The target is a DUF1905 domain-containing protein from Sphingobacteriia.

Target sequence: MIRPPSAAVSFFAHLEHVDGPMVHHVIIIPEKISEQFISGKGSVRILCRIGDKPEFPCALVPRHGRHVVIASLKLIKENNLLISSPFTMSIRSDPGNGLDLPEEFSEVLAQDEFAYKAFLALKDGGKRGYIYYIRQAKSIETRIKRSFEIAEKLKERFRE

Starting minibinder sequence: MIDYDNLTPEEEKKLLDLVEAAMEALDLIDDAEETGDTAEQVAEKILKILAKLNLDRKDFAKMVKKFIKDYNLDEYAGAEELMDIIEEQQ

Predicted structure:
Amino acid sequence: MIRPPSAAVSFFAHLEHVDGPMVHHVIIIPEKISEQFISGKGSVRILCRIGDKPEFPCALVPRHGRHVVIASLKLIKENNLLISSPFTMSIRSDPGNGLDLPEEFSEVLAQDEFAYKAFLALKDGGKRGYIYYIRQAKSIETRIKRSFEIAEKLKERFRE
Amino acid sequence: MIDYDNLTPEEEKKLLDLVEAAMEALDLIDDAEETGDTAEQVAEKILKILAKLNLDRKDFAKMVKKFIKDYNLDEYAGAEELMDIIEEQQ
Repeated sequence: MIRPPSAAVSFFAHLEHVDGPMVHHVIIIPEKISEQFISGKGSVRILCRIGDKPEFPCALVPRHGRHVVIASLKLIKENNLLISSPFTMSIRSDPGNGLDLPEEFSEVLAQDEFAYKAFLALKDGGKRGYIYYIRQAKSIETRIKRSFEIAEKLKERFRE
Repeated sequence: MIDYDNLTPEEEKKLLDLVEAAMEALDLIDDAEETGDTAEQVAEKILKILAKLNLDRKDFAKMVKKFIKDYNLDEYAGAEELMDIIEEQQ
């Protein structure tokens, strides 16, 4: 079991405009801060606090060689954020958000190294998708069936 | 609250197809931030996926919205608007 860091890291951040199709604002975090939380190529789930307001979940998302936090218009308005105006922010790990394996799936993967390696090669979104599919079944029998189904599907995909 | 324990084999395959299509769609949304694709261009790519898999647009949009909500996926914040576009295009 991995013990994630529980201590929040505080720093100055700023808001930046971007020309995305759906995303128009991002919060820029100092690279030496974001590096402490990055694990792999994809987004990383964190718990975030701006100023003295309540903590909220979000993600460090890779964009153009940086890791940023996407800022909704609601977030900007609620925190009175201004473009290029520094503000105090803190982040800490949120390691359990969507990546904890169902017990049945964990047992199947523990017995099948090839399927497990294929699962680990998925992006976090792919991992969450298969976890979601398995968790939607409330009976143990169905979760076991889906766990084996996904393990076999992963081995087929991995060989390609 | 959906009870998935009593799905037929066909319904179960549809659920897995929707999940996998949702995973691919979220990748396309993420890619669009780097390529500069418009929301309409991303929607067109997603519609091709749905057509290939013979998936209902409304069921797909519901799955993506639920996925984003259940996992608090803020990085896909514009995806709900995109799902509305997908449901409206014929």

All structures here are modeled, so every effect on binding is a prediction rather than a measurement.

## Step 1: Positions 20 and 74

What happens with Glu20→Thr + Asp74→His, in the binder's first helix and a loop? Predicted binding is essentially unchanged, so the parent sequence, the best design so far, remains the starting one.

Glu20 hydrogen-bonds to target Tyr130 and forms salt bridges with target Lys153 and Arg157, whereas the short, neutral threonine only brushes Tyr130. Histidine, like Asp74, merely grazes target Ile70. Elsewhere, binder Asp70 gains a hydrogen bond to target Tyr132, which may offset the losses.

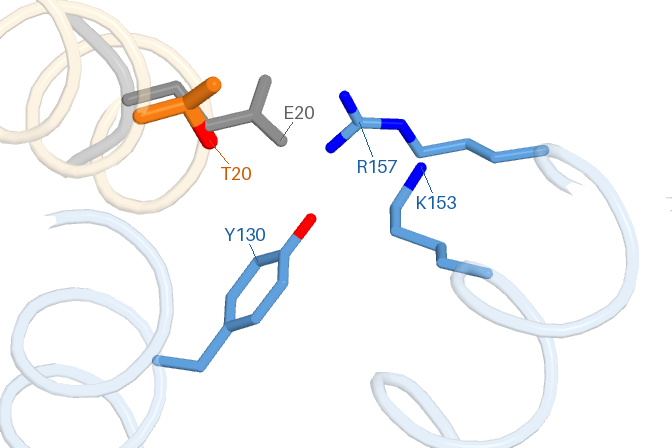
Glu20→Thr near target Tyr130, Lys153 and Arg157, with the old side chain gray, the new one orange and target residues blue. In every panel, a dashed line is a polar contact in that particular model; a bond that most other predictions lack is treated as absent in the text.

## Step 2: Position 73

How does Leu73→Ser fare in the loop after the binder's third helix? It is computed to be neutral and is not kept.

Leucine lightly touches target Arg45 and Arg128, while serine's hydroxyl hydrogen-bonds to Arg45. Binder Asp70 and Asp74 also gain hydrogen bonds, but binder Met63 and Lys66 lose contact with target Tyr132, so the gains and losses may cancel.

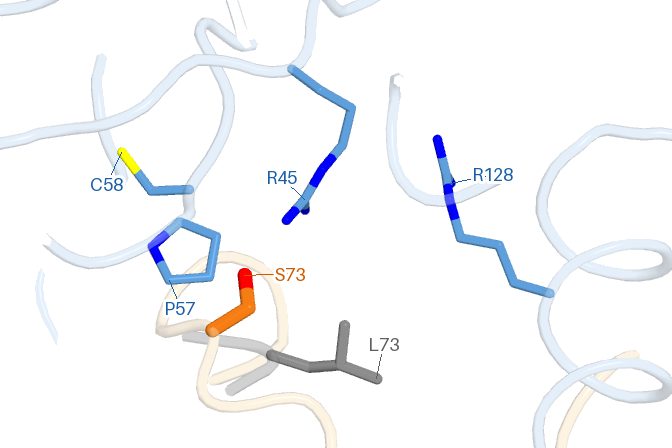
Leu73→Ser with target Arg45, Pro57, Cys58 and Arg128.

## Step 3: Position 72

What does Asn72→Met do in the same loop? The prediction hardly moves, and asparagine stays.

Asn72 rests against target Pro57 and hydrogen-bonds through its backbone to target Arg45. The longer, nonpolar methionine only skims both, while binder Glu75 gains contact with target Ala59. The asparagine's contacts appear replaceable.

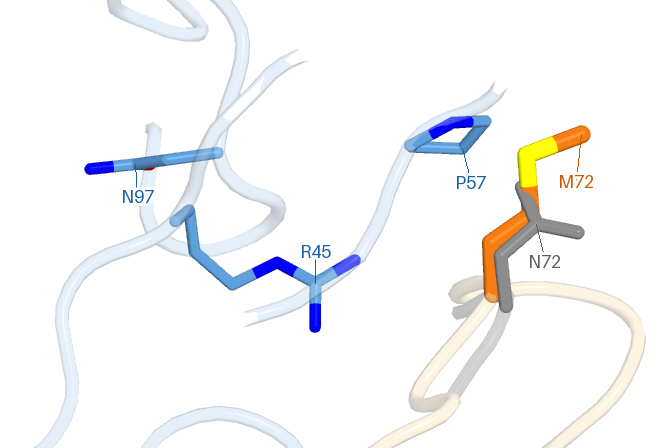
Asn72→Met beside target Arg45, Pro57 and Asn97.

## Step 4: Position 33

Does shortening an acid in the first helix, Glu33→Asp, matter? No appreciable change in binding is predicted, and the parent sequence stands.

Glutamate lies against target Pro21, Val23 and Arg63, with a backbone hydrogen bond to target His64. Aspartate, one carbon shorter, contacts Arg63 and His64 and forms a salt bridge with the arginine. Charge pairing seems to make up for the lost nonpolar contact.

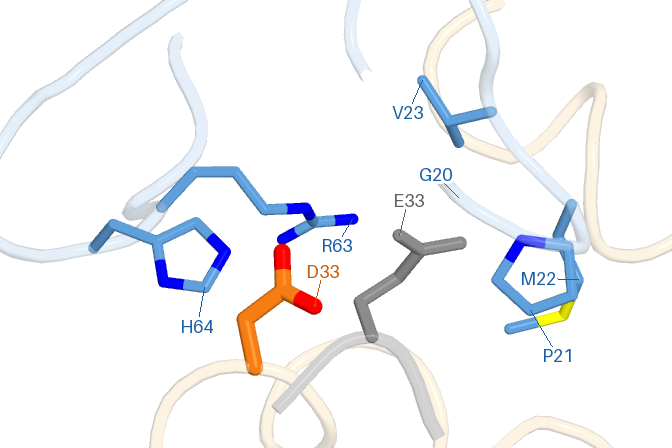
Glu33→Asp among target Pro21, Val23, Arg63 and His64.

## Step 5: Position 81

What follows from Glu81→Gln in the binder's fourth helix? Computed binding stays level, and the edit is dropped.

Glu81 has no consistent contact with the target, and glutamine barely reaches target Met22. Removing a charge this far toward the edge of the interface probably changes little.

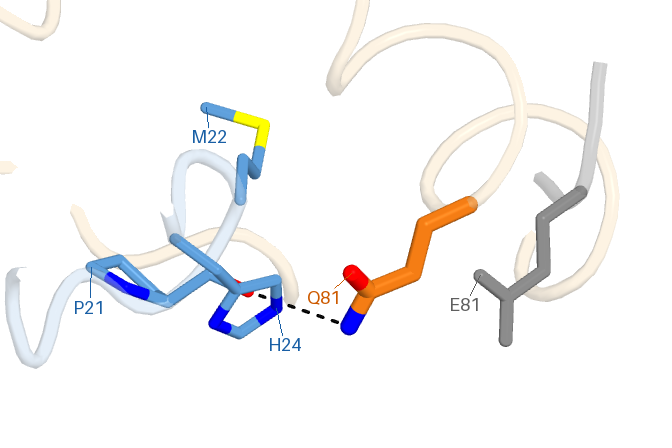
Glu81→Gln near target Pro21, Met22 and His24.

## Step 6: Positions 39 and 75

How does Ala39→Leu + Glu75→Gln, in the second helix and the loop before the fourth, compare? The pair is computed to be neutral, and neither edit is retained.

Leucine sits against target Met22, as alanine does. Glutamine turns Glu75's salt bridge with Arg45, on a target strand, into a hydrogen bond. It has glutamate's length, which plausibly preserves the link without the charge.

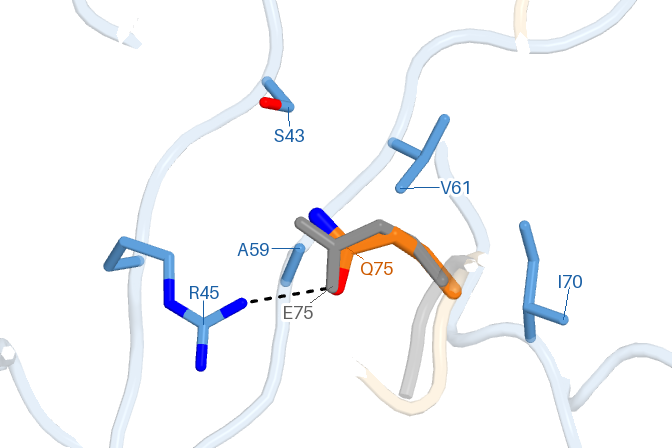
Glu75→Gln with target Arg45, Ala59 and Ile70.

## Step 7: Positions 37 and 75

What about Asp37→Glu + Glu75→Asn, both in binder loops? Together they are predicted to impair binding and are discarded.

Either acid at position 37 only grazes target Pro21. Asparagine at 75 loses the salt bridge to target Arg45 and just brushes target Ile70. It is probably too short to reach the arginine as glutamine does, although this pair cannot isolate the cause.

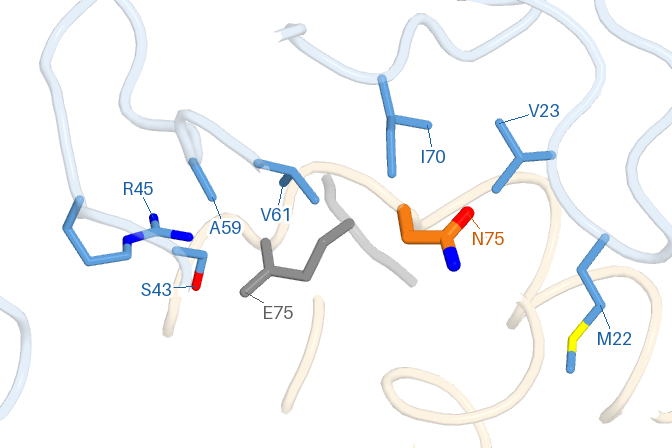
Glu75→Asn near target Arg45, Ala59 and Ile70.

## Step 8: Position 33

What does a nonpolar side chain, Glu33→Met, do in the first helix? Predicted binding is little altered, so glutamate remains.

Methionine keeps contact with target Val23, gives up target Pro21 and reaches target Ile70. Its backbone hydrogen-bonds to target Arg63, while binder Glu34 takes over the backbone bond to target His64. This mixed surface seems to accept either an acid or a flexible hydrophobic residue.

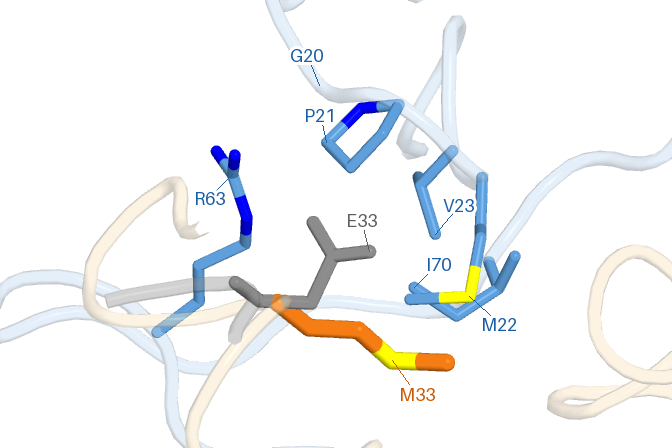
Glu33→Met with target Pro21, Val23, Arg63 and Ile70.

## Step 9: Position 5

What comes of Asp5→Glu, in the loop at the binder's N-terminus? The computed effect is negligible, and the edit is set aside.

Aspartate nestles against target Lys138 and Ser139 and hydrogen-bonds to their backbone. The longer glutamate retains only contact with Lys138. The contacts do not explain why losing those bonds costs so little.

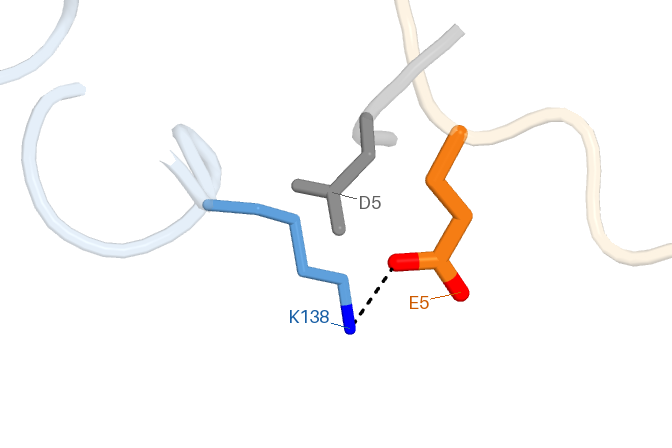
Asp5→Glu beside target Lys138, with the old binder superimposed on the new pose.

## Step 10: Position 75

How does the loop respond to Glu75→Leu? This edit is computed to be unfavorable, and the parent sequence keeps glutamate.

The salt bridge with target Arg45 disappears, leaving only glancing contacts with that residue and target Ser43, Ala59 and Ile70. Leucine's side chain cannot hydrogen-bond. Taken with the glutamine and asparagine variants, this suggests that the position needs both length and a polar tip.

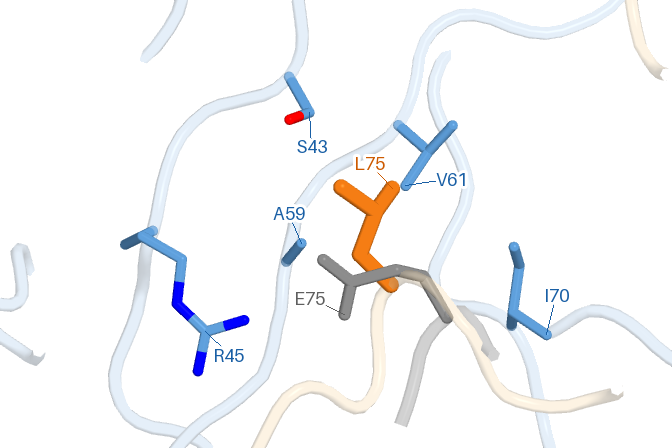
Glu75→Leu among target Ser43, Arg45, Ala59 and Ile70.

## Step 11: Position 74

What is the effect of Asp74→Asn, one residue earlier in the loop? It is predicted to improve binding and becomes part of the parent sequence.

Aspartate only grazes target Ile70, but asparagine hydrogen-bonds to the backbone of Pro57, on a target strand. An amide can donate a hydrogen to a backbone carbonyl, which a charged carboxylate cannot, and this probably explains the gain. The histidine of step 1 makes no such bond.

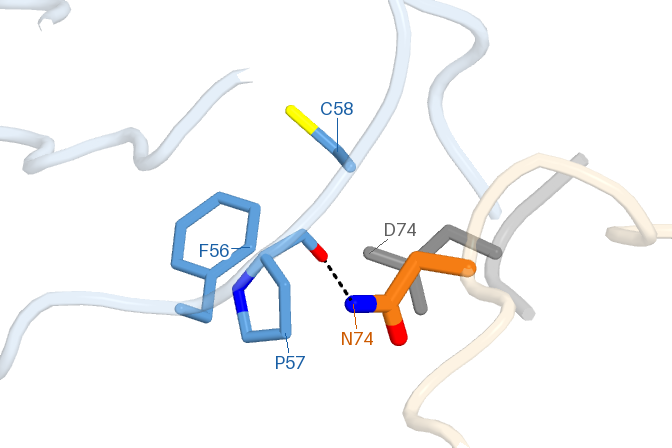
Asp74→Asn beside target Phe56, Pro57 and Cys58.

## Step 12: Position 19

Does Val19→Ile, in the middle of the first helix, make a difference? Binding is predicted to be much as before, so valine stays.

Valine lies against Gly129, Tyr132 and Tyr133 on a target helix. Isoleucine keeps Gly129 and Tyr133 but loses Tyr132, which gains a hydrogen bond from binder Asp70. The extra carbon appears to fit without adding useful contact.

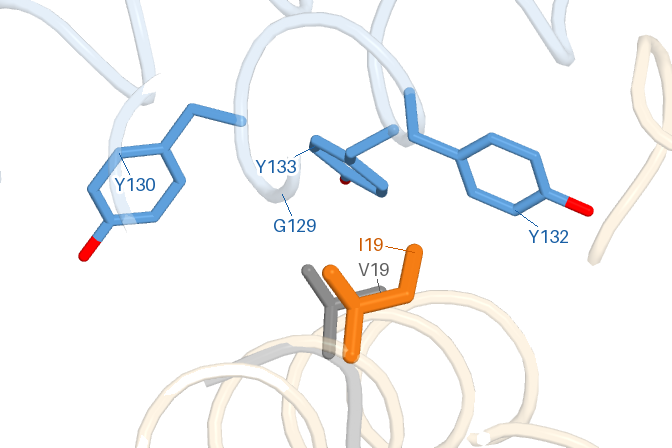
Val19→Ile facing target Gly129, Tyr132 and Tyr133.

## Step 13: Positions 39 and 71

What happens with Ala39→Ile + Tyr71→Asn, in the second and third helices? The combination is computed to be favorable, and both edits enter the parent sequence.

Ala39 now barely reaches target Met22, while isoleucine settles against it, a natural nonpolar pairing. Tyr71 contacts target Gly98, Arg128 and Tyr132 and hydrogen-bonds to the backbone of the latter two, whereas asparagine only skims target Arg45 and Tyr132. Binder Asp70 gains a hydrogen bond to Tyr132, and binder Glu34 meets target Arg63.

Removing the ring may give neighbors room to settle, or isoleucine may supply the gain, though leucine brings no clear benefit in the pair of step 6. Neither edit is tested alone, so neither can take the credit.

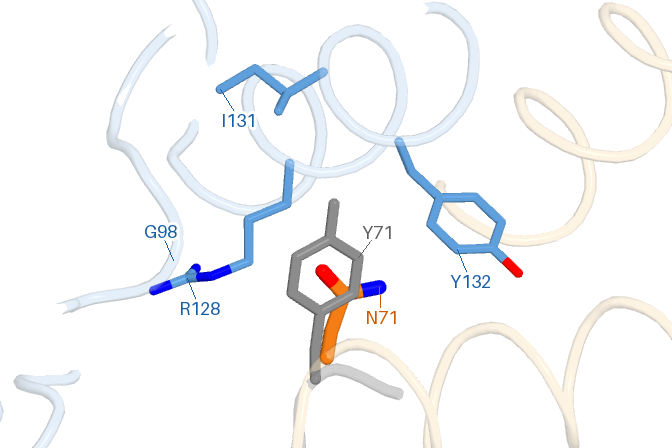
Tyr71→Asn with target Gly98, Arg128 and Tyr132.

## Step 14: Position 33

How does Glu33→Asp behave in the updated parent sequence? Its computed effect is again neutral, and it is not adopted.

Here glutamate touches target Pro21, Val23 and Arg63 and hydrogen-bonds to the backbone of target Met22 and Val23. Aspartate trades these for a salt bridge with Arg63, while binder Glu34 loses its own bridge to that arginine. One acid may simply be standing in for another.

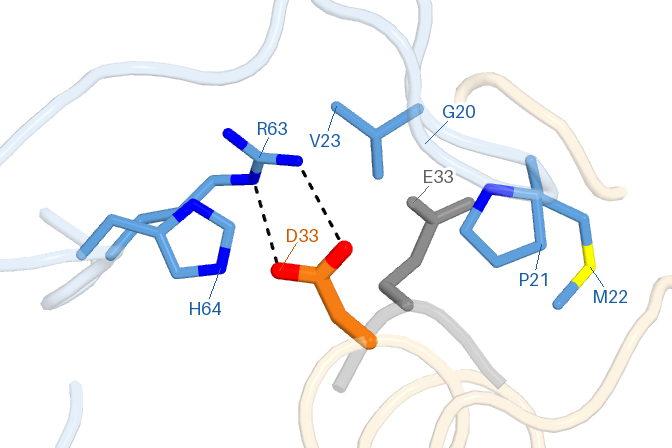
Glu33→Asp near target Pro21, Met22, Val23 and Arg63.

## Step 15: Position 23

What does Met23→Thr do in the first helix? Binding is predicted to improve, and threonine joins the parent sequence.

Methionine stretches across target Gly125, Gly126, Gly129 and Tyr130. Threonine contacts only Gly125, while binder Asn71 gains contact with target Arg128. Glycines leave the target's backbone exposed, so a compact side chain may sit more comfortably here than a long, flexible one, though the contacts alone do not establish this.

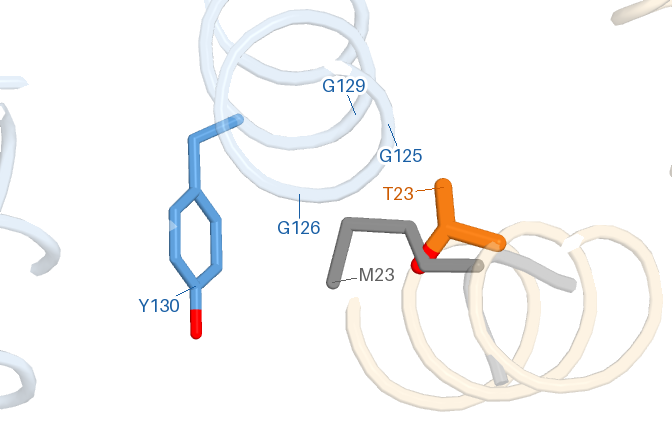
Met23→Thr facing target Gly125, Gly126, Gly129 and Tyr130.

## Step 16: Position 73

How does the loop take Leu73→Arg? The edit is predicted to impair binding severely and is rejected.

Leucine now rests against target Arg128. Arginine keeps that contact but brings a positive charge close to both Arg128 and target Arg45. Binder Asn74 loses its bond to target Pro57, and binder Phe67 and Asn71 lose contact with target Gly129 and Arg128, respectively. Since uncharged serine is tolerated in step 2, repulsion is the likely cause, perhaps aided by bulk.

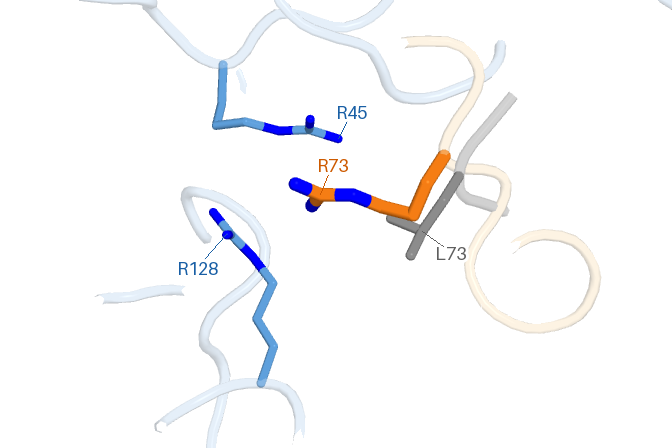
Leu73→Arg near target Arg45 and Arg128.

## Step 17: Position 75

What does Glu75→Gln do on its own in this loop? Predicted binding holds steady, and the parent sequence is unchanged.

Glutamate forms a salt bridge with target Arg45 and touches target Ala59 and Ile70. Glutamine hydrogen-bonds to Arg45 and lies against target Val61 and Ile70. Reaching the arginine with a polar group seems to matter more than carrying a charge.

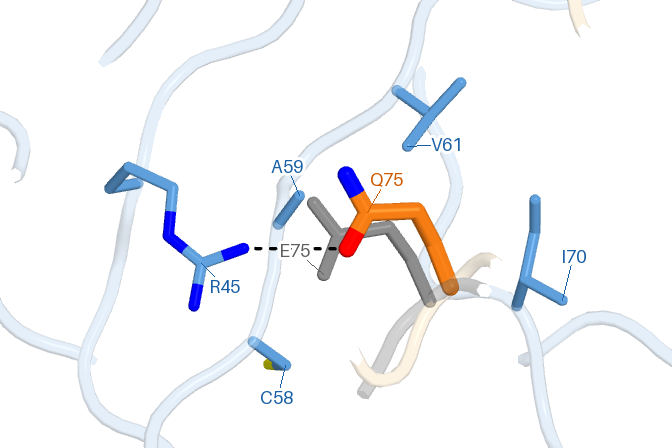
Glu75→Gln with target Arg45, Ala59, Val61 and Ile70.

## The resulting design

The best design overall carries Met23→Thr + Ala39→Ile + Tyr71→Asn + Asp74→Asn. Its interface is modeled with confidence, and it is predicted to bind far better than the starting design.

Final sequence: MIDYDNLTPEEEKKLLDLVEAATEALDLIDDAEETGDTIEQVAEKILKILAKLNLDRKDFAKMVKKFIKDNNLNEYAGAEELMDIIEEQQ

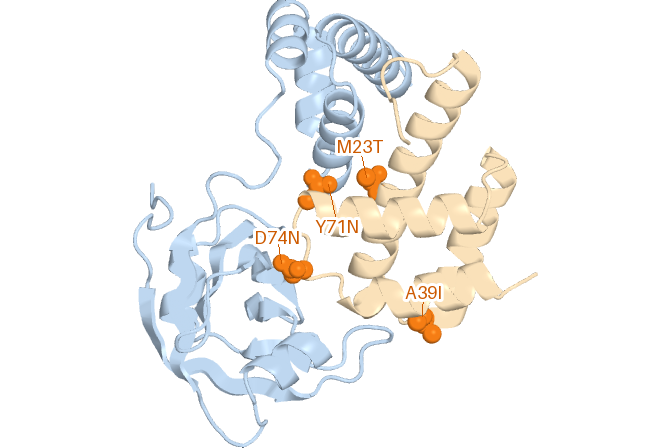
The whole final complex, with the target pale blue, the binder pale orange and side chains that differ from the start as orange spheres.

## What the target wants from a binder

The predictions favor nonpolar side chains along the target's helical face: binder Leu15, Leu16, Val19 and Phe67 together cover target Gly129, Tyr130, Tyr132, Tyr133 and Ile150. Of these, only position 19 is varied, and it also accepts isoleucine. Compact threonine is preferred to methionine at binder position 23, opposite target Gly125. Binder Ile29, Ile39 and Leu82 form another nonpolar patch around target Met22, with Ile39 supported only in combination with Asn71.

Polar contacts surround these patches. Binder Glu12 pairs with target Lys145 and Arg146, Glu20 with target Lys153 and Glu33 with target Arg63, while binder Asp5 bonds to the target's Lys138–Ser139 loop and Asp70 to target Tyr132. Binder positions 5, 20 and 33 tolerate the substitutions tried.

The clearest predicted preferences lie in the binder loop facing target Arg45, Pro57 and Arg128: an uncharged residue at 73, asparagine at 74 to bond to the target backbone, and glutamate or glutamine at 75 to reach Arg45. The models argue against a nonpolar or, less certainly, a short side chain at 75, and most strongly against a positive charge at 73.